The target is a cupin domain-containing protein.

Target sequence: MDILHTKNATPSTAKQQLGPYQIESLIPEEQEASLTAYRVRIEANQVTAESYHKIAEECYYVLEGSGIAILDGKEHPLETGDFLRLPPGTRHKFTTGKQALVMLDLHTPGSRPNKDVYFTDKTPEGFTKNGSPSPPNLS

Starting binder sequence: NFEMTPGERAQLQAFRTQSRRVLQAAIREGASPDELAELGQDERDFLEDLLERARERAERRAAAAQ

Predicted structure:
Amino acid sequence: MDILHTKNATPSTAKQQLGPYQIESLIPEEQEASLTAYRVRIEANQVTAESYHKIAEECYYVLEGSGIAILDGKEHPLETGDFLRLPPGTRHKFTTGKQALVMLDLHTPGSRPNKDVYFTDKTPEGFTKNGSPSPPNLS
Amino acid sequence: NFEMTPGERAQLQAFRTQSRRVLQAAIREGASPDELAELGQDERDFLEDLLERARERAERRAAAAQ
């Protein structure tokens, strides 16, 4: 397990648009250990689908902007510097107003668009069935 | 058979630790037999996926060494 250090995200295959989420994987799947890490961007005036993880504990840290996390149906206004920890099973979705929202997003154990992600309604475009192969490098 | 990488072992350990906590919490909260069975199936599915990924990696290494 190697030390990872970069000013930007890992290779271009680490960037995906998943419904309103623009996610950038910070730990390549080949180097995953006990966590996954993402830089997540949600543009202004968006509403994400509601999702949860059955196993993973998830943390968010707000890097930039503002929005609202709706956690188990309750509104949590977000601003730069805020931290959230979501126990397994926490239903979560985000809304943005006039500002984009940029967050660091961590899971332990790891979660990916094809691993330990469940939706309470329709699955957004870009998320695949849990256990499906990851998309090829440079899609 | 094949040997898991240190990263795959860490994934397995993190999953097993957290899966036990989730199961214990579900039992404590009175989860139904069907809910507990689903969690058990999710655990088996995770392990099968992890082993499959490890096998695919080992096969790629063997092919690259030829």

All structures and binding changes here are computed predictions rather than measurements.

## Step 1: E8D, D45E, R53E

Is a binder with E8D, D45E and R53E worth synthesizing for tighter binding?

Likely so: it is predicted to bind better and becomes the parent, the design that further edits build on. In binder helix 2, R53 only grazes target E29, whereas E53 forms salt bridges with target R112 and K115. Binder positions 8 and 45 make no steady contact before or after. An acid facing a basic patch plausibly explains the gain, though no edit is tested alone.

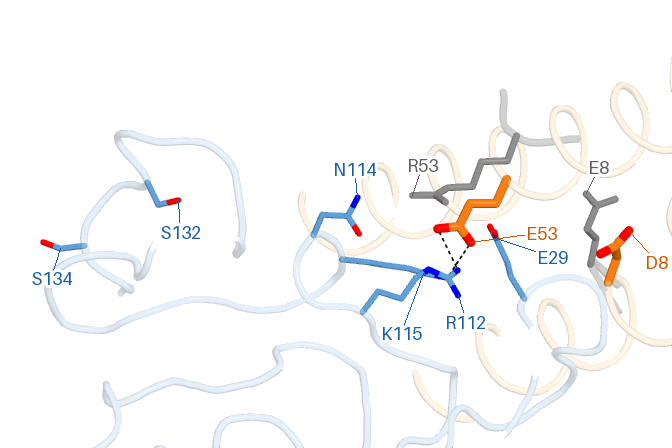
R53E and E8D, with old side chains in gray, new ones in orange, and target residues, including E29, R112 and K115, in blue. Each close-up shows one of several predicted models, with close polar atoms joined by dashes; a bond that most other predictions lack is treated as absent in the text.

## Step 2: A14N, Q18L, R60N

Do A14N, Q18L and R60N do anything to binding?

Yes, they are predicted to weaken it greatly, so the parent stays. In the parent, A14 rests against target S34 and P109, Q18 hydrogen-bonds to the backbone of target I55, and R60 pairs with target E29 and E30. The variant cannot be placed reliably, and the loss cannot be assigned to one edit.

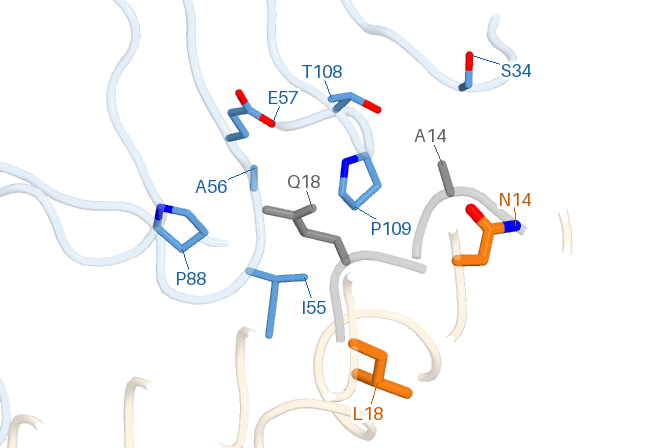
A14N and Q18L laid onto the parent's pose, near target S34, I55 and P109.

## Step 3: Q11N

What should we expect Q11N to do to binding strength?

Probably nothing: the prediction is about the same, and the edit is not kept. In binder helix 1, Q11 touches target A33. The shorter N11 also reaches target S34 and hydrogen-bonds to the backbone of target G110, yet these added contacts bring no clear benefit.

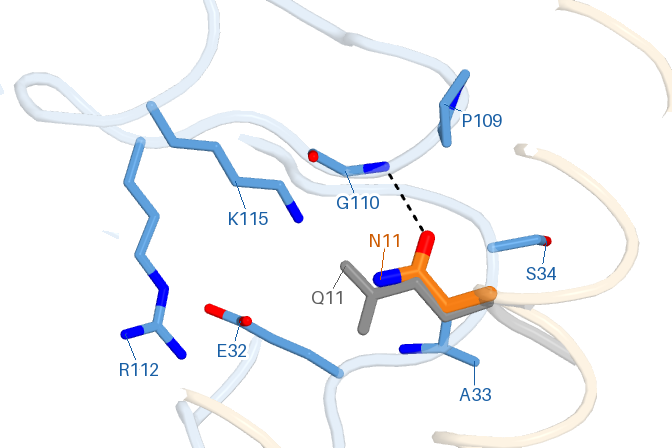
Q11N beside target A33, S34 and G110.

## Step 4: E43M

Is E43M worth making if the goal is tighter binding?

Yes, predicted binding improves, and this becomes the parent. E43, in binder helix 2, scarcely reaches target I55, while M43 packs against it. A flexible, nonpolar side chain probably suits that isoleucine better than a carboxylate does.

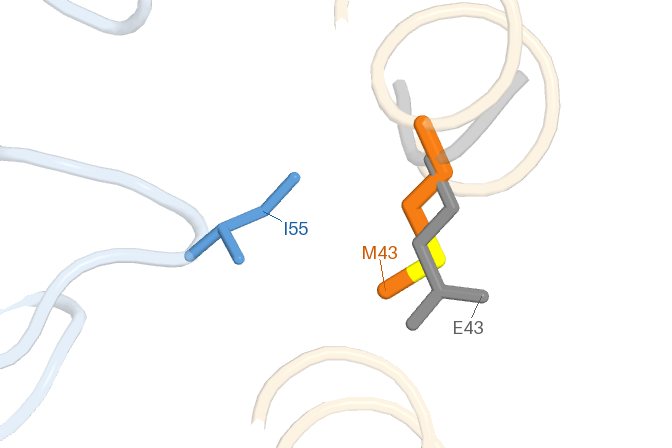
E43M beside target I55.

## Step 5: D42I

Does D42I affect binding at all?

Yes, it weakens predicted binding and is dropped. Binder D42 both touches target K54 and forms a salt bridge with it. I42 keeps the touch but cannot pair with the charge, which suggests that the acid is what matters here.

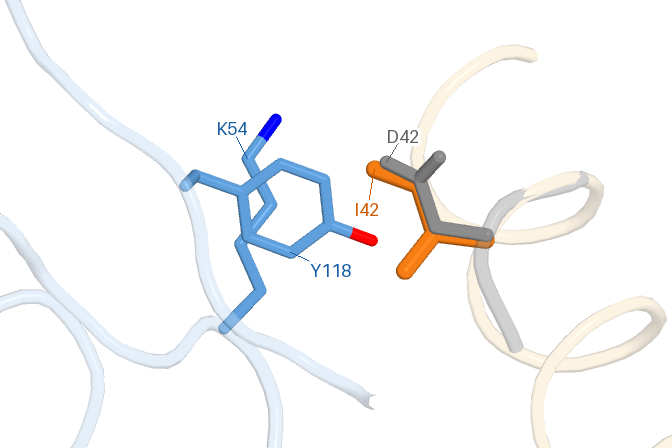
D42I beside target K54 and Y118.

## Step 6: E3T

What, if anything, would E3T do to binding?

Probably nothing; modelled binding is about the same, and the parent stays. Position 3 lies in a binder loop, where neither glutamate nor threonine makes lasting contact with the target.

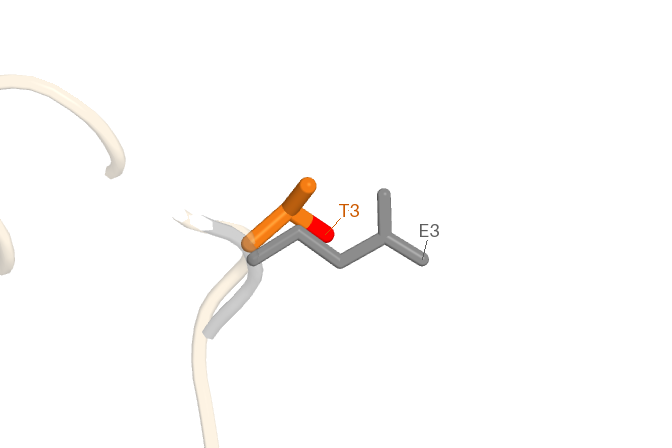
E3T, with no target residue close enough to draw.

## Step 7: R57Q

Would R57Q be worth synthesizing?

No, it is predicted to bind worse and is set aside. R57, in binder helix 2, hydrogen-bonds to the backbone of target E29 and lies against target E30. Q57 keeps only the latter contact, and binder R60 loses its salt bridge to target E30 as well. Arginine's reach and charge seem to suit this acidic loop.

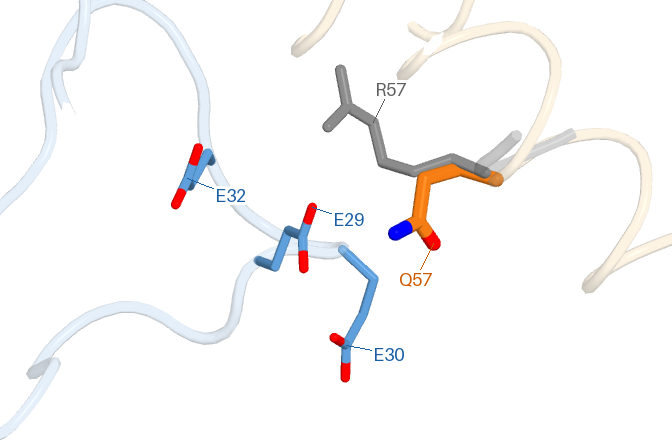
R57Q beside target E29, E30 and E32.

## Step 8: Q11E, Q18W, E38A, R60D

Does combining Q11E, Q18W, E38A and R60D change binding?

Yes, predicted binding falls sharply, and none of the edits is kept. In the parent, Q11 hydrogen-bonds to target A33 and K115, and Q18 to target I55. Binder E38 pairs with target K54, and R60 with target E29 and E30. The edits add bulk at 18, remove a charge at 38 and turn 11 and 60 acidic. Any of these could hurt, and there is no trustworthy pose to tell them apart.

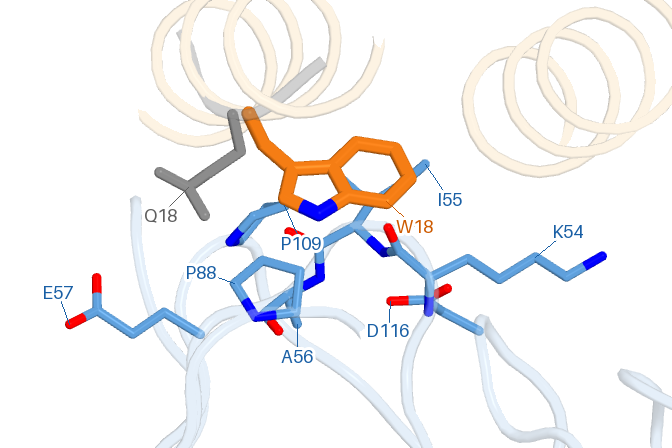
Q18W laid onto the parent's pose, near target I55, P88 and P109.

## Step 9: Q18V

How would you expect Q18V to affect binding?

It is predicted to weaken it severely, so the parent stands. Q18, in binder helix 1, fits against target I55 and P109 while hydrogen-bonding to the I55 backbone. Valine is shorter, branched and without a polar group, and the variant finds no convincing placement. Losing glutamine's reach and hydrogen bond is a likely cause, and may also contribute in steps 2 and 8.

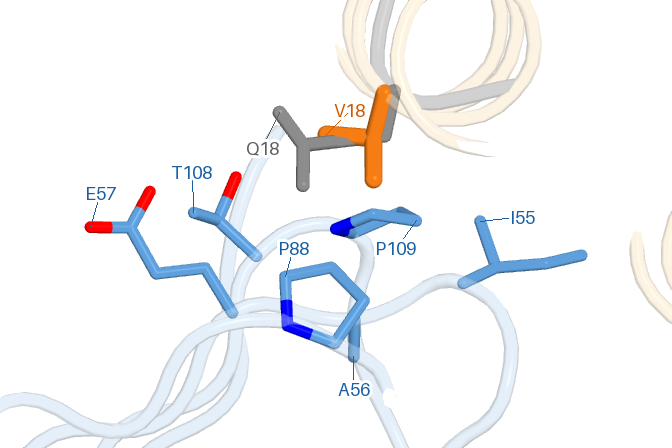
Q18V laid onto the parent's pose, near target I55 and P109.

## Step 10: F15V, R57Y, R60L

Is a variant with F15V, R57Y and R60L worth making?

No, its predicted binding is far worse, and it is discarded. Binder F15 covers target I55 and P109, but V15 reaches only the proline. Y57 still touches target E30 but loses the backbone hydrogen bond to target E29, and L60 gives up the salt bridges to both glutamates. Nonpolar and polar contacts go together, so their shares of the loss are unclear.

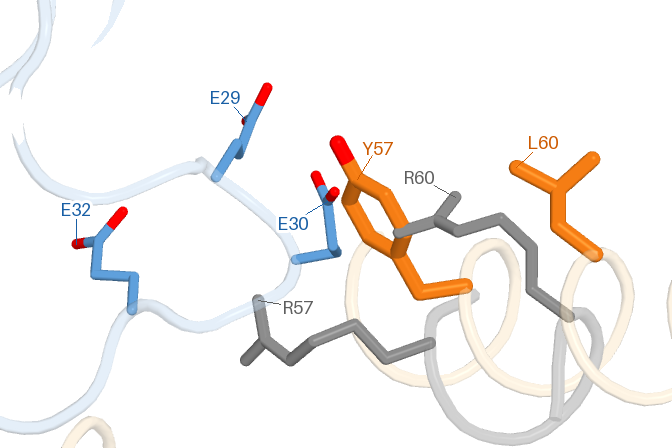
R57Y and R60L near target E29, E30 and E32.

## Step 11: Q18K

Does Q18K make any difference to binding?

Yes, it is predicted to weaken it greatly, and Q18 stays. Binder K18 remains against target P109 and gains a salt bridge with target E57, but loses both the packing and the backbone hydrogen bond at target I55. The new charge pair apparently cannot replace glutamine's fit there, which agrees with the valine result.

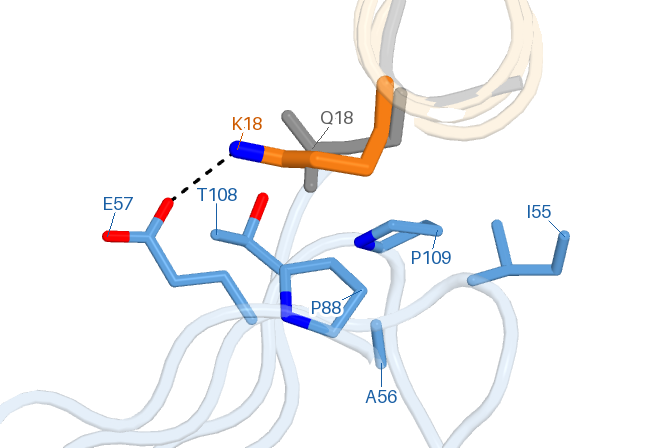
Q18K beside target I55, E57 and P109.

## Step 12: R57Y

What should R57Y do on its own?

It is expected to weaken binding drastically, and the parent is retained. Binder R57 holds target E29 and E30, whereas the tyrosine variant has no dependable pose to inspect. This edit alone could therefore account for a loss like that in step 10. Glutamine and tyrosine both remove the positive charge, and the bulky ring may be the harder one to accommodate.

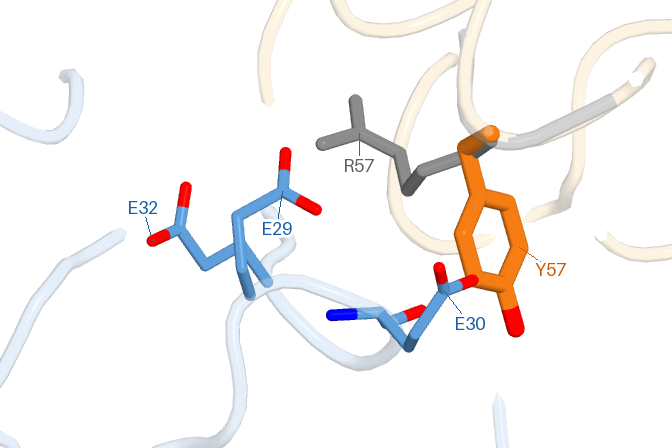
R57Y laid onto the parent's pose, near target E29, E30 and E32.

## Step 13: Q11N

Is Q11N worth synthesizing on the parent that now carries M43?

Likely so: predicted binding improves, and the edit is carried forward. Here Q11 touches target A33 and hydrogen-bonds to its backbone and to target K115. N11 instead nestles against target A33, S34 and G110, bonding to the G110 backbone. Binder D49 gains a salt bridge with target K115, and binder F46 shifts from that lysine to target S111.

The same edit is neutral in step 3, whose parent differs only at position 43. Its value seems to depend on context, though the contacts do not clearly show why.

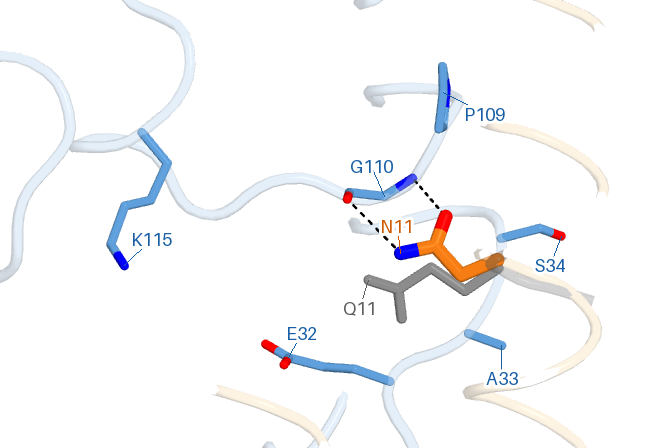
Q11N beside target A33, S34, G110 and K115.

## Step 14: A14V, E29H, D34E, A37R

Do the binder edits A14V, E29H, D34E and A37R alter binding?

Yes, they strengthen predicted binding, and all four enter the parent. In binder helix 1, A14 touches only target P109, while the larger V14 also meets target S34. Binder position 29, previously without a steady partner, now sets a histidine against target N137, and binder A25 gains contact with target S139. Binder positions 34 and 37 have no steady contact either way. Closer packing along helix 1 may explain the gain, but no edit is isolated.

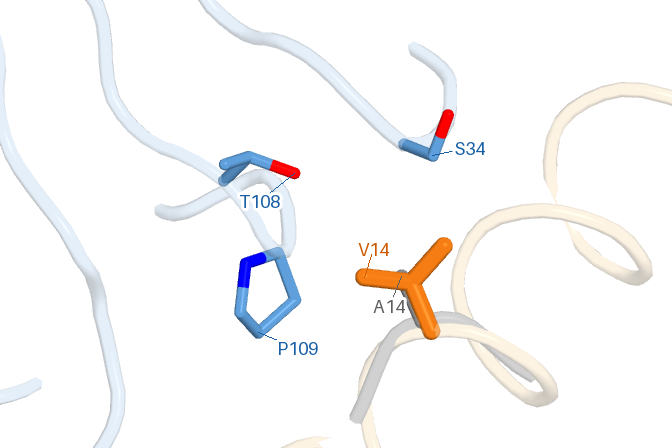
A14V beside target S34, T108 and P109.

## Step 15: V14W, D42Q, D49Q

What would you expect from V14W, D42Q and D49Q together?

Much weaker predicted binding, so the parent stays. Binder V14 sits against target S34 and P109, D42 pairs with target K54 and hydrogen-bonds to target Y118, and D49 touches target K115. Tryptophan may be too large, and the glutamines remove negative charge beside two lysines. Without a reliable pose for the variant, both explanations remain tentative.

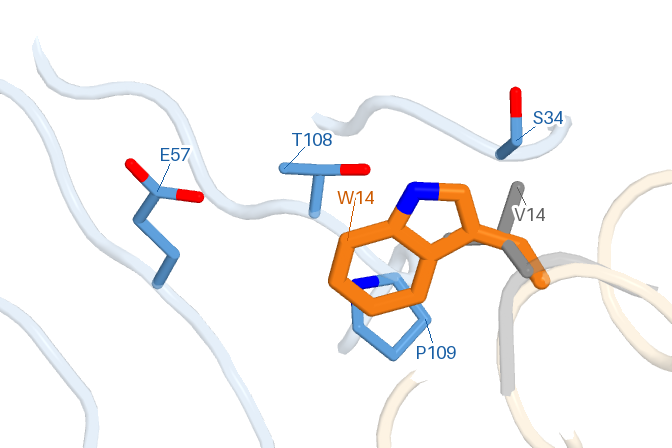
V14W laid onto the parent's pose, near target S34, E57 and P109.

## Step 16: A25Y

Is A25Y worth making for tighter binding?

No, it is predicted to bind worse and is not adopted. A25, in binder helix 1, lies against L138 and S139 at the target's C-terminus, whereas Y25 makes no steady contact. Binder V22, H29 and E45 also lose their respective contacts with target L138, N137 and K129. Alanine probably leaves room for the target's tail to settle along the binder.

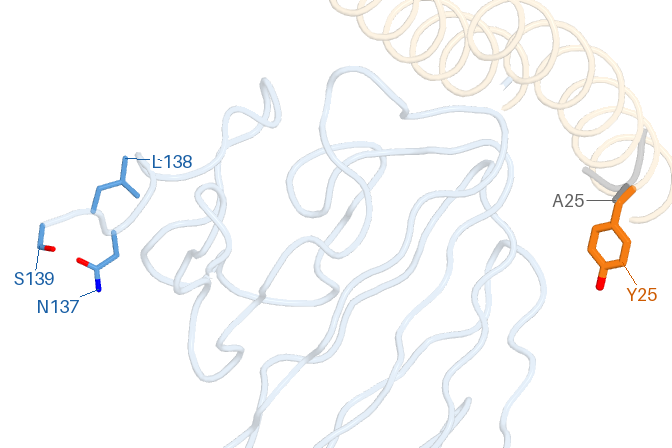
A25Y near target N137, L138 and S139.

## What this target wants

The best design comes from step 14 and is predicted to bind far better than the start. It carries E8D, Q11N, A14V, E29H, D34E, A37R, E43M, D45E and R53E.

Final binder sequence: NFEMTPGDRANLQVFRTQSRRVLQAAIRHGASPEELRELGQDMREFLEDLLEEARERAERRAAAAQ

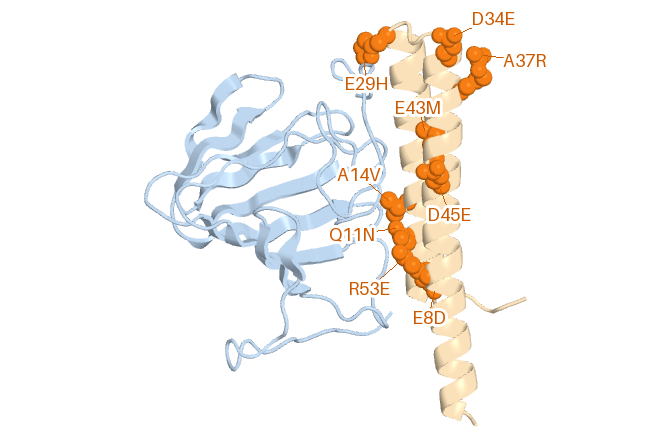
The final complex, with the target in pale blue, the binder in pale orange, and side chains that differ from the start as orange spheres.

On binder helix 1, the predictions favor glutamine at 18, bonded to the backbone of target I55, and, in the later background, asparagine at 11, bonded to the backbone of target G110. They favor nonpolar side chains over target I55 and P109, supplied by binder V14, F15, M43 and F46, and a small residue at 25 beside the target's tail.

On helix 2, they favor complementary charges: acids at 38 and 42 for target K54, acids at 49 and 53 for target K115 and R112, and arginines at 57 and 60 for the acidic loop around target E30. Single edits support the choices at binder positions 11, 18, 25, 42, 43 and 57; the others rest on combined edits or contacts alone.

The predictions argue against replacing binder Q18 or R57, removing the acid at 42, or putting a bulky ring at 25 and possibly at 14.